Q: The target is an ANR family transcriptional regulator, with this sequence: MSTAYELLMSCPDDQITRMKLVWKAVAAGEWKEAAHHLRNAASEGESSWHGHCGELAGHYDRKVAMQRAPGLDNQA

The starting binder is this nanobody: EVQLVESGGGLVQPGRSLTLSCAASGFISGDHLMGWYRQAPGKQRELVAAITPRFTIYADSVKGRFTISRDNAKNSIYLQMNSLRPEDTALYYCAAINILDAPAYWGQGTQVTVSS

Computed backbone of the complex, before any changes:
Amino acid sequence: MSTAYELLMSCPDDQITRMKLVWKAVAAGEWKEAAHHLRNAASEGESSWHGHCGELAGHYDRKVAMQRAPGLDNQA
Amino acid sequence: EVQLVESGGGLVQPGRSLTLSCAASGFISGDHLMGWYRQAPGKQRELVAAITPRFTIYADSVKGRFTISRDNAKNSIYLQMNSLRPEDTALYYCAAINILDAPAYWGQGTQVTVSS
Repeated sequence: MSTAYELLMSCPDDQITRMKLVWKAVAAGEWKEAAHHLRNAASEGESSWHGHCGELAGHYDRKVAMQRAPGLDNQA
Repeated sequence: EVQLVESGGGLVQPGRSLTLSCAASGFISGDHLMGWYRQAPGKQRELVAAITPRFTIYADSVKGRFTISRDNAKNSIYLQMNSLRPEDTALYYCAAINILDAPAYWGQGTQVTVSS
């Protein structure tokens, strides 16, 4: 499993703009949007970095699912 | 454990400048996005600017007016705010965010008020 450091520092140069969108979404707590951008990144290639993007998208999908559970969705 | 302490806020006239500072106590690894958020009364907290070793991010509303910078030796980030407008009035928070681990570290905030 890669770390956030590896995902950031191993990002291909042509994916920097997409990674900015991911981080902007994460910073805003918009995890569905973060997952969307990560899946788009994952679809662009077959390297380990692209695989890590797919894994992280799954992580944010699980966070979105938890937001839909009653009693867990009202924190800033 | 990391603490973030903001400073530099105040009351200023439109068109003037302020510099915000945020000092971190403790190590913040390079996989954190450090940045500034703001919250105006009755609004949700929004990202203003953020910095990593690879890139910077700015909200569209502040591009060209605000500049984020980092001084690793002082374990600090700064927000240079130029051409301030009344709509920049908010409580400004320093934050450190790891993409894998939310929630992030947050400061207590420093108030910026832009008014005639």

A: All structures and binding outcomes here are computed predictions, not measurements.

Q: What does R54Y/L100Y do to the starting binder?

A: Predicted affinity decreases. R54, in the binder's CDR2 loop, forms a salt bridge with target D13, hydrogen-bonds to the backbone of L8, M9 and C11, and rests against L8 and M9. L100, in CDR3, lies against target A4 and L56. Tyrosine cannot form that salt bridge, which may matter, but the variant has no reliable modelled position on the target, so the cause is uncertain.

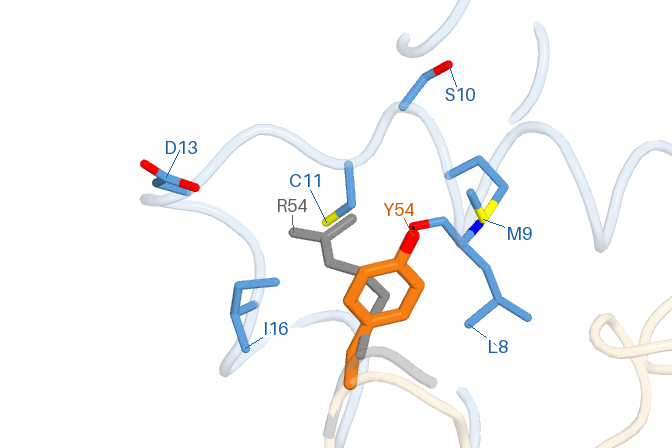
R54Y is shown with the old side chain in gray, the new one in orange, and target L8, M9, S10, C11, D13 and I16 in blue. Here and below, any dashes link polar atoms that lie close in one sampled model; the text goes by what most predictions agree on, which may be fewer bonds.

Q: What about R54K/I97F?

A: Again predicted affinity decreases. Lysine keeps the positive charge that suits target D13, though it has fewer hydrogen-bond donors than arginine. Phenylalanine adds bulk in CDR3, where I97 only grazes target W23. The new contacts cannot be predicted with confidence, and either replacement could be responsible.

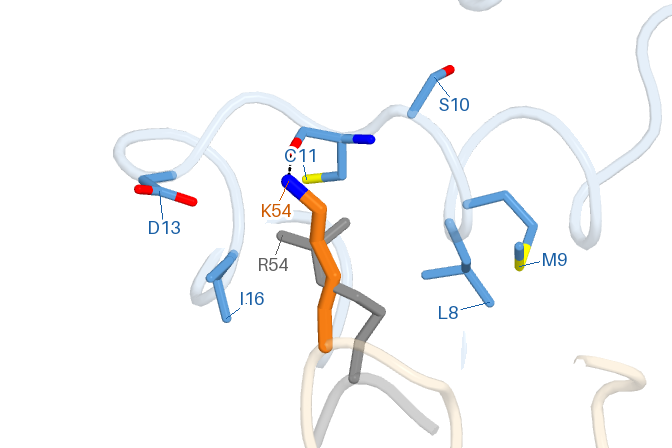
R54K is shown with target L8, M9, C11 and D13.

Q: How does P53V/A102R fare?

A: Predicted affinity is about the same, so the starting design stays. In CDR2, valine leans on target L8 where proline leans on M9. In CDR3, A102 has no stable partner, and arginine just reaches target Q67. Binder R54 also loses its packing against target M9, as does binder L100 against A4.

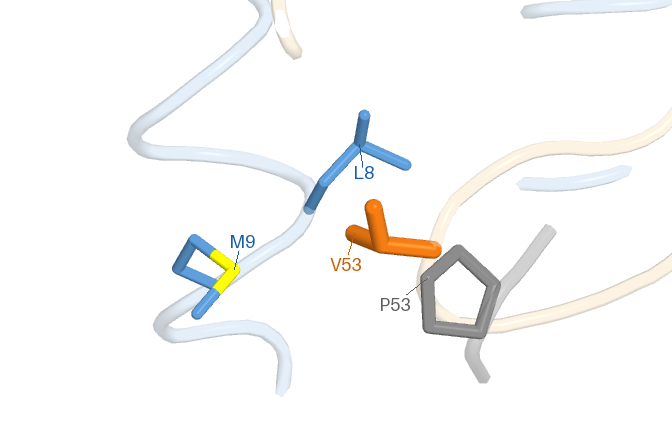
P53V appears beside target L8 and M9.

Q: And L33Y/F55D?

A: This pair decreases predicted affinity. L33, in CDR1, sits against target W23, while F55, in CDR2, nestles among target L8, I16, K20 and W23. Putting a charged aspartate into such greasy surroundings is probably costly, but there is no dependable structure of the variant, and the larger tyrosine may contribute.

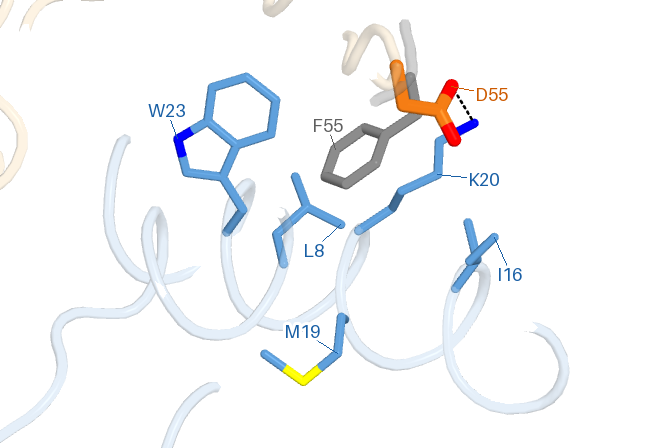
F55D is shown with target L8, I16, M19, K20 and W23.

Q: What happens with R54T/I57D?

A: Predicted affinity decreases sharply. Threonine has neither the reach nor the charge that R54 uses at target D13. Aspartate replaces a hydrophobic CDR2 side chain lying on target W23 and K24. Both sets of contacts plausibly suffer, although the variant cannot be placed reliably.

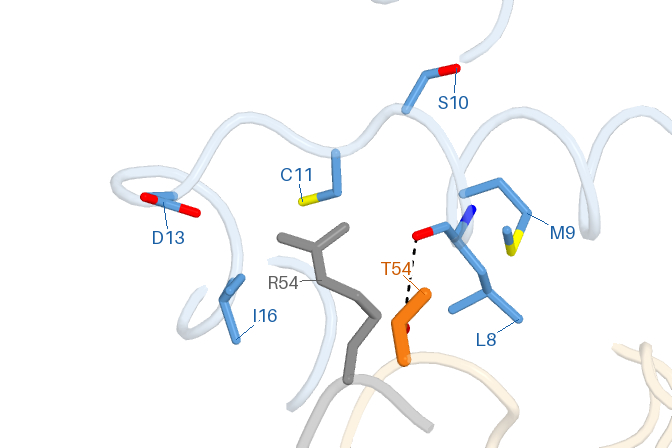
R54T is drawn with target L8, M9, C11 and D13.

Q: What does R54K/N98Q give?

A: There is little change in predicted affinity, and neither replacement is kept. Lysine retains the salt bridge to target D13 and the hydrogen bond to the C11 backbone, but gives up L8 and M9. Glutamine in CDR3 loses the faint contact of N98 with target A4. The binder shifts, and its L100 also leaves A4. Lysine seems tolerable here, which casts suspicion on I97F in the earlier pairing.

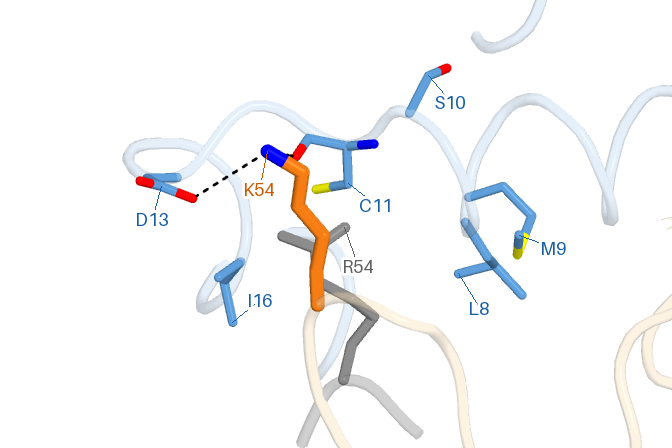
R54K appears with target L8, M9, C11 and D13.

Q: How about R54E/T56V?

A: Predicted affinity decreases. Glutamate puts a negative charge at the position that pairs with target D13, so repulsion is a reasonable guess. T56, in CDR2, only brushes target K20. With no trustworthy model of the new complex, the two effects remain unresolved.

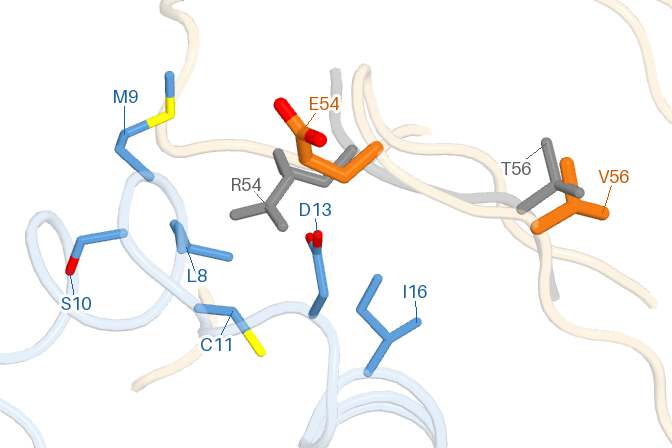
R54E/T56V is shown with target L8, M9, C11, D13 and I16.

Q: What comes of P53I/L100Q?

A: Predicted affinity holds roughly level, leaving the start as the best design so far. Isoleucine rests on target M9 as proline does, though binder R54 stops packing there. Glutamine trades leucine's hydrophobic contacts with target A4 and L56 for packing and hydrogen bonds with T3, including its backbone. The gains and losses may cancel.

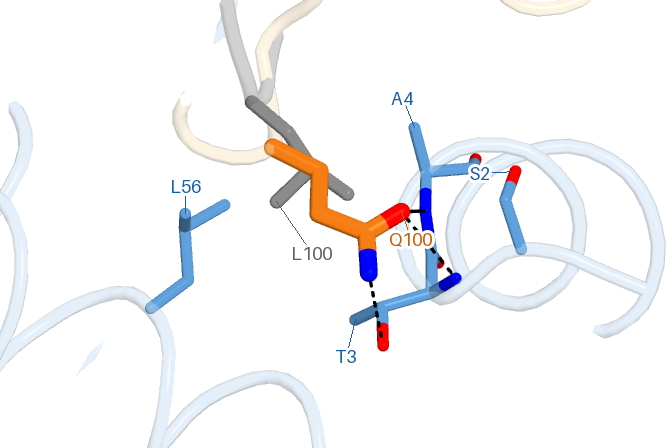
L100Q is drawn with target S2, T3, A4 and L56.

Q: What about T52N/I99M?

A: Predicted affinity increases, and this becomes the best design so far. In CDR2, asparagine keeps threonine's contact with target L8 and adds W23. In CDR3, methionine keeps target A4 and W23 and the backbone hydrogen bond to Y60, while exchanging L56 for V26. Its flexible, unbranched chain may fit this hydrophobic helical surface better, but either replacement could supply the gain.

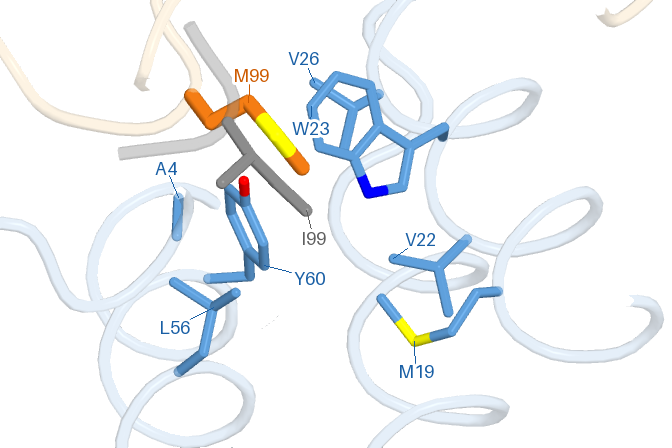
I99M is shown with target A4, W23, V26, L56 and Y60.

Q: With those carried forward, what does M99V/D101I do?

A: It decreases predicted affinity. The shorter valine holds target W23 and V26 and the backbone bond to Y60, but no longer reaches A4. Next door in CDR3, D101 lightly touches target H59 and K63, whereas isoleucine skims only K63. Lost packing could explain the result, as could removing a negative charge near that lysine.

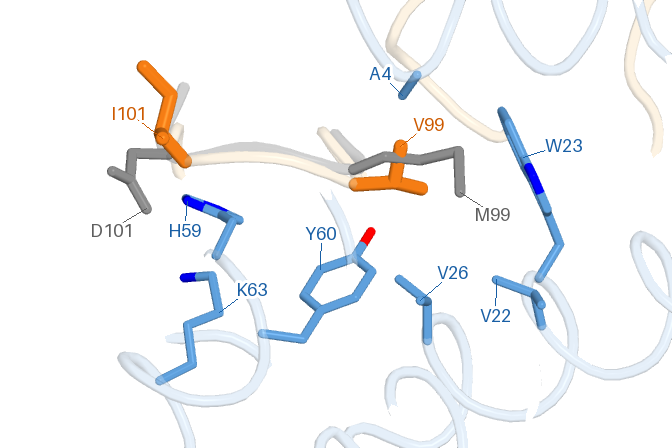
M99V/D101I appears with target A4, W23, V26, H59, Y60 and K63.

Q: And L33T/F55N?

A: There is a large decrease in predicted affinity. In the best design so far, L33 contacts target W23 and A27, and F55 contacts L8, I16, M19, K20 and W23. Two smaller, more polar side chains would presumably cover this hydrophobic patch poorly, though the variant's position is too uncertain to confirm it.

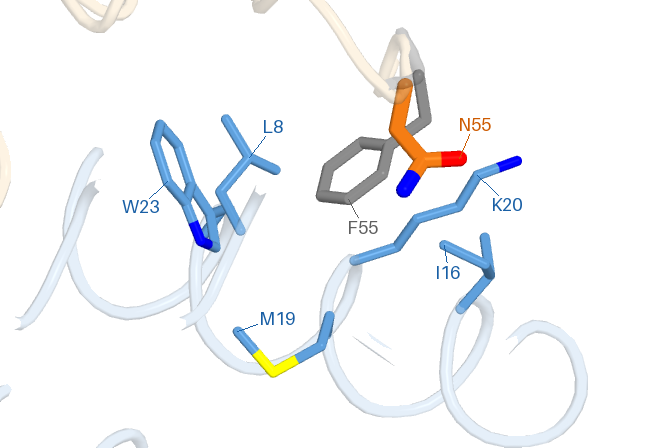
F55N is shown with the variant laid onto the earlier design's pose, beside target L8, I16, M19, K20 and W23.

Q: How does G30R/I57V turn out?

A: Predicted affinity is essentially unchanged, so the pair is not adopted. In CDR1, arginine settles against target Y5, which glycine hardly reaches. The smaller valine keeps the contacts of I57 with target K20 and K24 but loses W23, perhaps offsetting that addition.

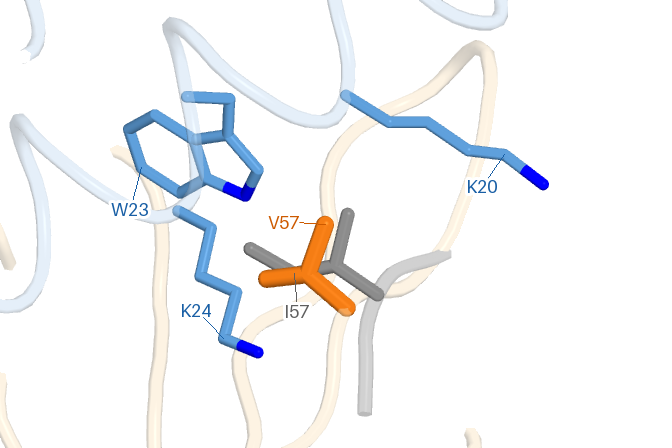
I57V is drawn with target K20, W23 and K24.

Q: How about I57V/A102G?

A: Predicted affinity increases greatly, making this the best design so far. Valine now touches target K20, W23 and K24, as isoleucine does, and glycine comes lightly against V26 and W31, where alanine has no lasting contact. The binder shifts: its L33 gains target Y5, its framework L47 gains A28 and its A50 gains W23, while R54 stops packing against L8.

Glycine's small size and backbone freedom may let the binder settle more snugly. The previous round also contains I57V, which points toward A102G, but G30R clouds that comparison and the two replacements may work together.

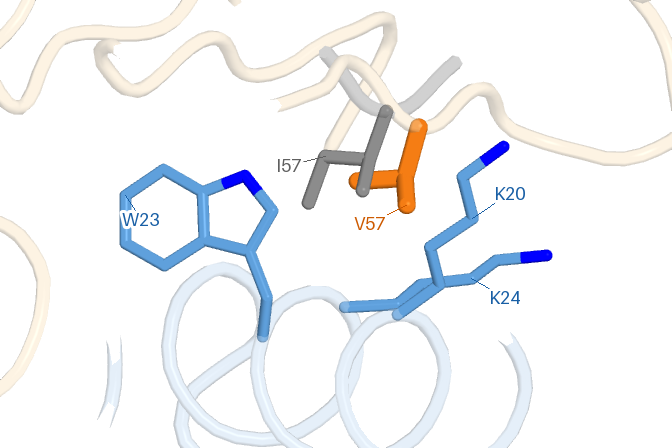
I57V appears beside target K20, W23 and K24.

Q: Building on that design, what does A59D/M99F give?

A: Predicted affinity decreases steeply. Aspartate in CDR2 grazes target K24 just as alanine does, and phenylalanine keeps methionine's partners. The binder moves, however. Its L33 trades target Y5 for V26 and A27, R54 loses packing against C11, I97 loses W23, and D101 gains a hydrogen bond to H59. The rigid ring may force a poorer fit, but these mixed changes do not clearly explain so large a drop.

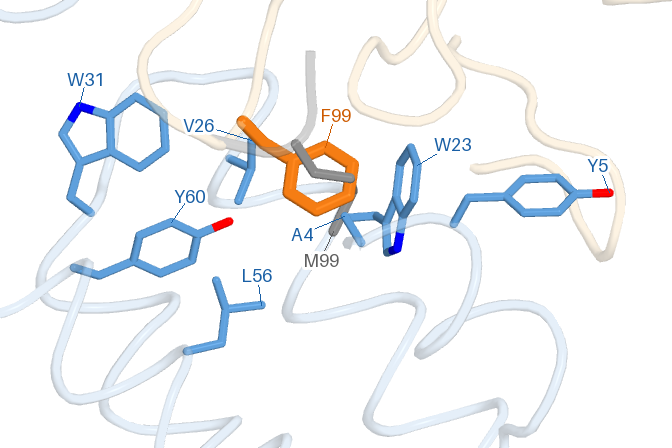
M99F is shown with target A4, Y5, W23, V26 and Y60.

Q: What happens with Y58W/P103Y?

A: The result is a large decrease in predicted affinity. In CDR2, position 58 hydrogen-bonds to target K24 through its backbone with either side chain. In CDR3, P103 skims target V26 and A27, while tyrosine just reaches N74. Binder L33, L47 and A50 lose target Y5, A28 and W23 respectively. In return, L33 meets A27, R54 regains L8, and binder D31 bonds to the Y5 backbone. Proline may help hold CDR3 in shape, though the bulkier tryptophan could also be responsible.

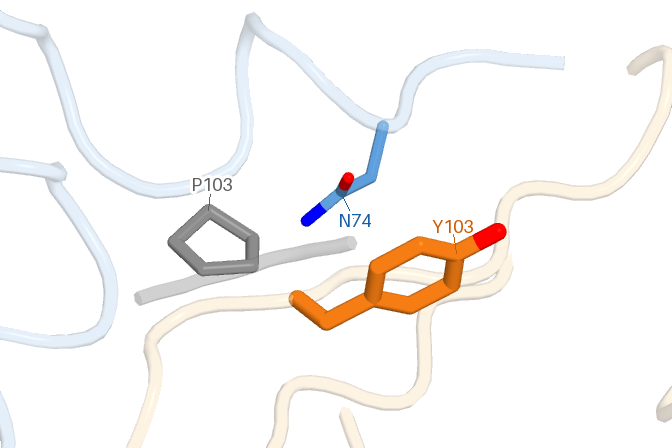
P103Y is shown near target N74, with the old binder laid onto the new pose.

Q: And L33I/Y58L?

A: Predicted affinity decreases markedly. L33 lies against target Y5 and W23, but isoleucine, which branches closer to the backbone, finds no stable contact. Leucine at 58 keeps the backbone bond to target K24. Binder A50 and I97 lose target W23 and P53 loses M9, although L100 gains a backbone hydrogen bond to H59. Looser packing around W23 is a likely cause, but it cannot be assigned to one replacement.

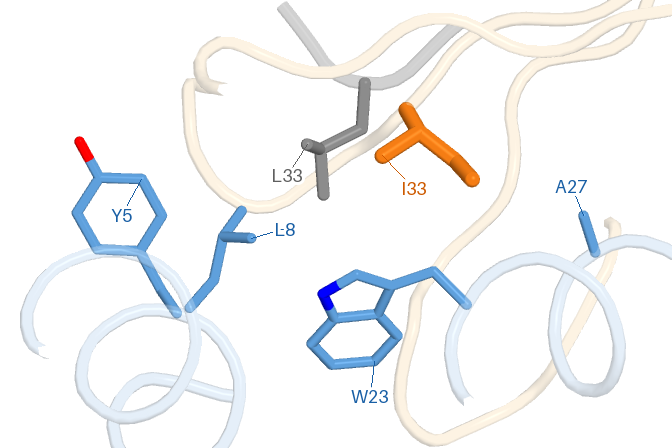
L33I is drawn with target Y5, L8, W23 and A27.

Q: What does N52I/G102A do?

A: It strongly decreases predicted affinity. Isoleucine keeps target L8 and W23 but loses the contact N52 now makes with M9. Alanine brushes target V26 and W31 as glycine does. Elsewhere, binder L33 loses target Y5 and W23 and L47 loses A28, while F55 gains C11. Restoring alanine may partly undo the closer fit, though N52I could do so too.

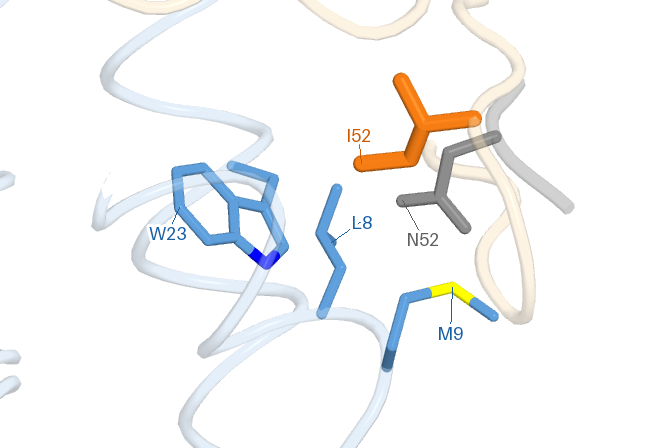
N52I appears with target L8, M9 and W23.

Q: How does I51T/N52S fare?

A: Predicted affinity decreases. Position 51, in CDR2, has only a glancing contact with target W23 either way. The shorter serine keeps W23 but loses L8 and M9, which seems the likelier cause, even though binder L100 gains a backbone hydrogen bond to target H59.

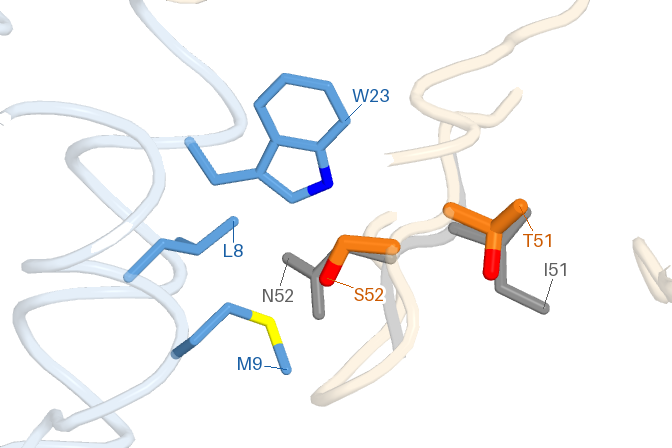
I51T/N52S is shown with target L8, M9 and W23.

Q: What about N52V/F55A?

A: Here too predicted affinity decreases. Valine keeps target L8 and W23 but not M9. F55 covers target L8, M19, K20 and W23, whereas alanine reaches only K20. Binder L33 trades target Y5 for V26 and A27, L47 loses A28, A50 loses W23, and L100 gains A4. Removing the ring probably leaves hydrophobic surface uncovered, although valine may share the cost.

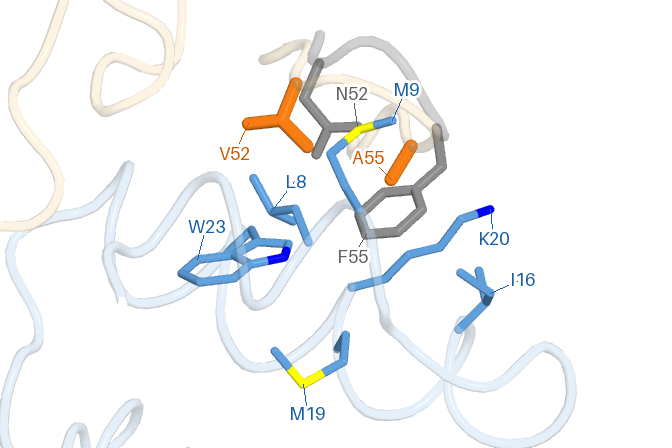
N52V/F55A is drawn with target L8, M9, I16, M19, K20 and W23.

Q: Which design is best overall?

A: The one carrying T52N/I57V/I99M/A102G, which has a confidently modelled interface and far higher predicted affinity than the start. Its sequence is: EVQLVESGGGLVQPGRSLTLSCAASGFISGDHLMGWYRQAPGKQRELVAAINPRFTVYADSVKGRFTISRDNAKNSIYLQMNSLRPEDTALYYCAAINMLDGPAYWGQGTQVTVSS

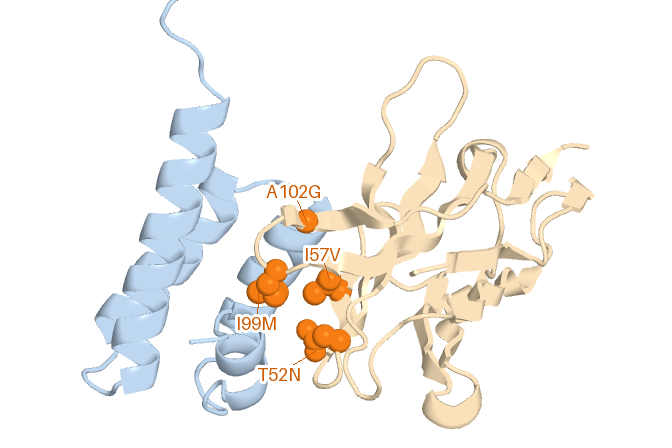
The whole final complex shows the target in pale blue and the binder in pale orange, with side chains that differ from the start as orange spheres.

Q: What does this target want from a binder?

A: The predictions favor close, mostly hydrophobic packing around target W23, supplied by binder L33, A50, N52, F55, V57, I97 and M99. They prefer leucine at 33, an aromatic ring at 55, asparagine at 52 together with flexible methionine at 99, and compact valine at 57 together with glycine at 102. Framework Y37 and L47 extend the interface over target A27.

Around this patch, the favored design matches charges: binder R54 with target D13, D60 with K24, and D101 with K63. Position 54 appears to want a long, positive side chain, with lysine tolerated in one pairing. Backbone hydrogen bonds link binder 58, 99 and 100 to target K24, Y60 and K63.

Because the replacements come in pairs, preferences at single positions are inferences. With that caution, the predictions argue against neutral or acidic residues at 54, small or polar ones at 55, aspartate at 57, valine or phenylalanine at 99, and disturbing binder L33, N52, Y58, G102 or P103.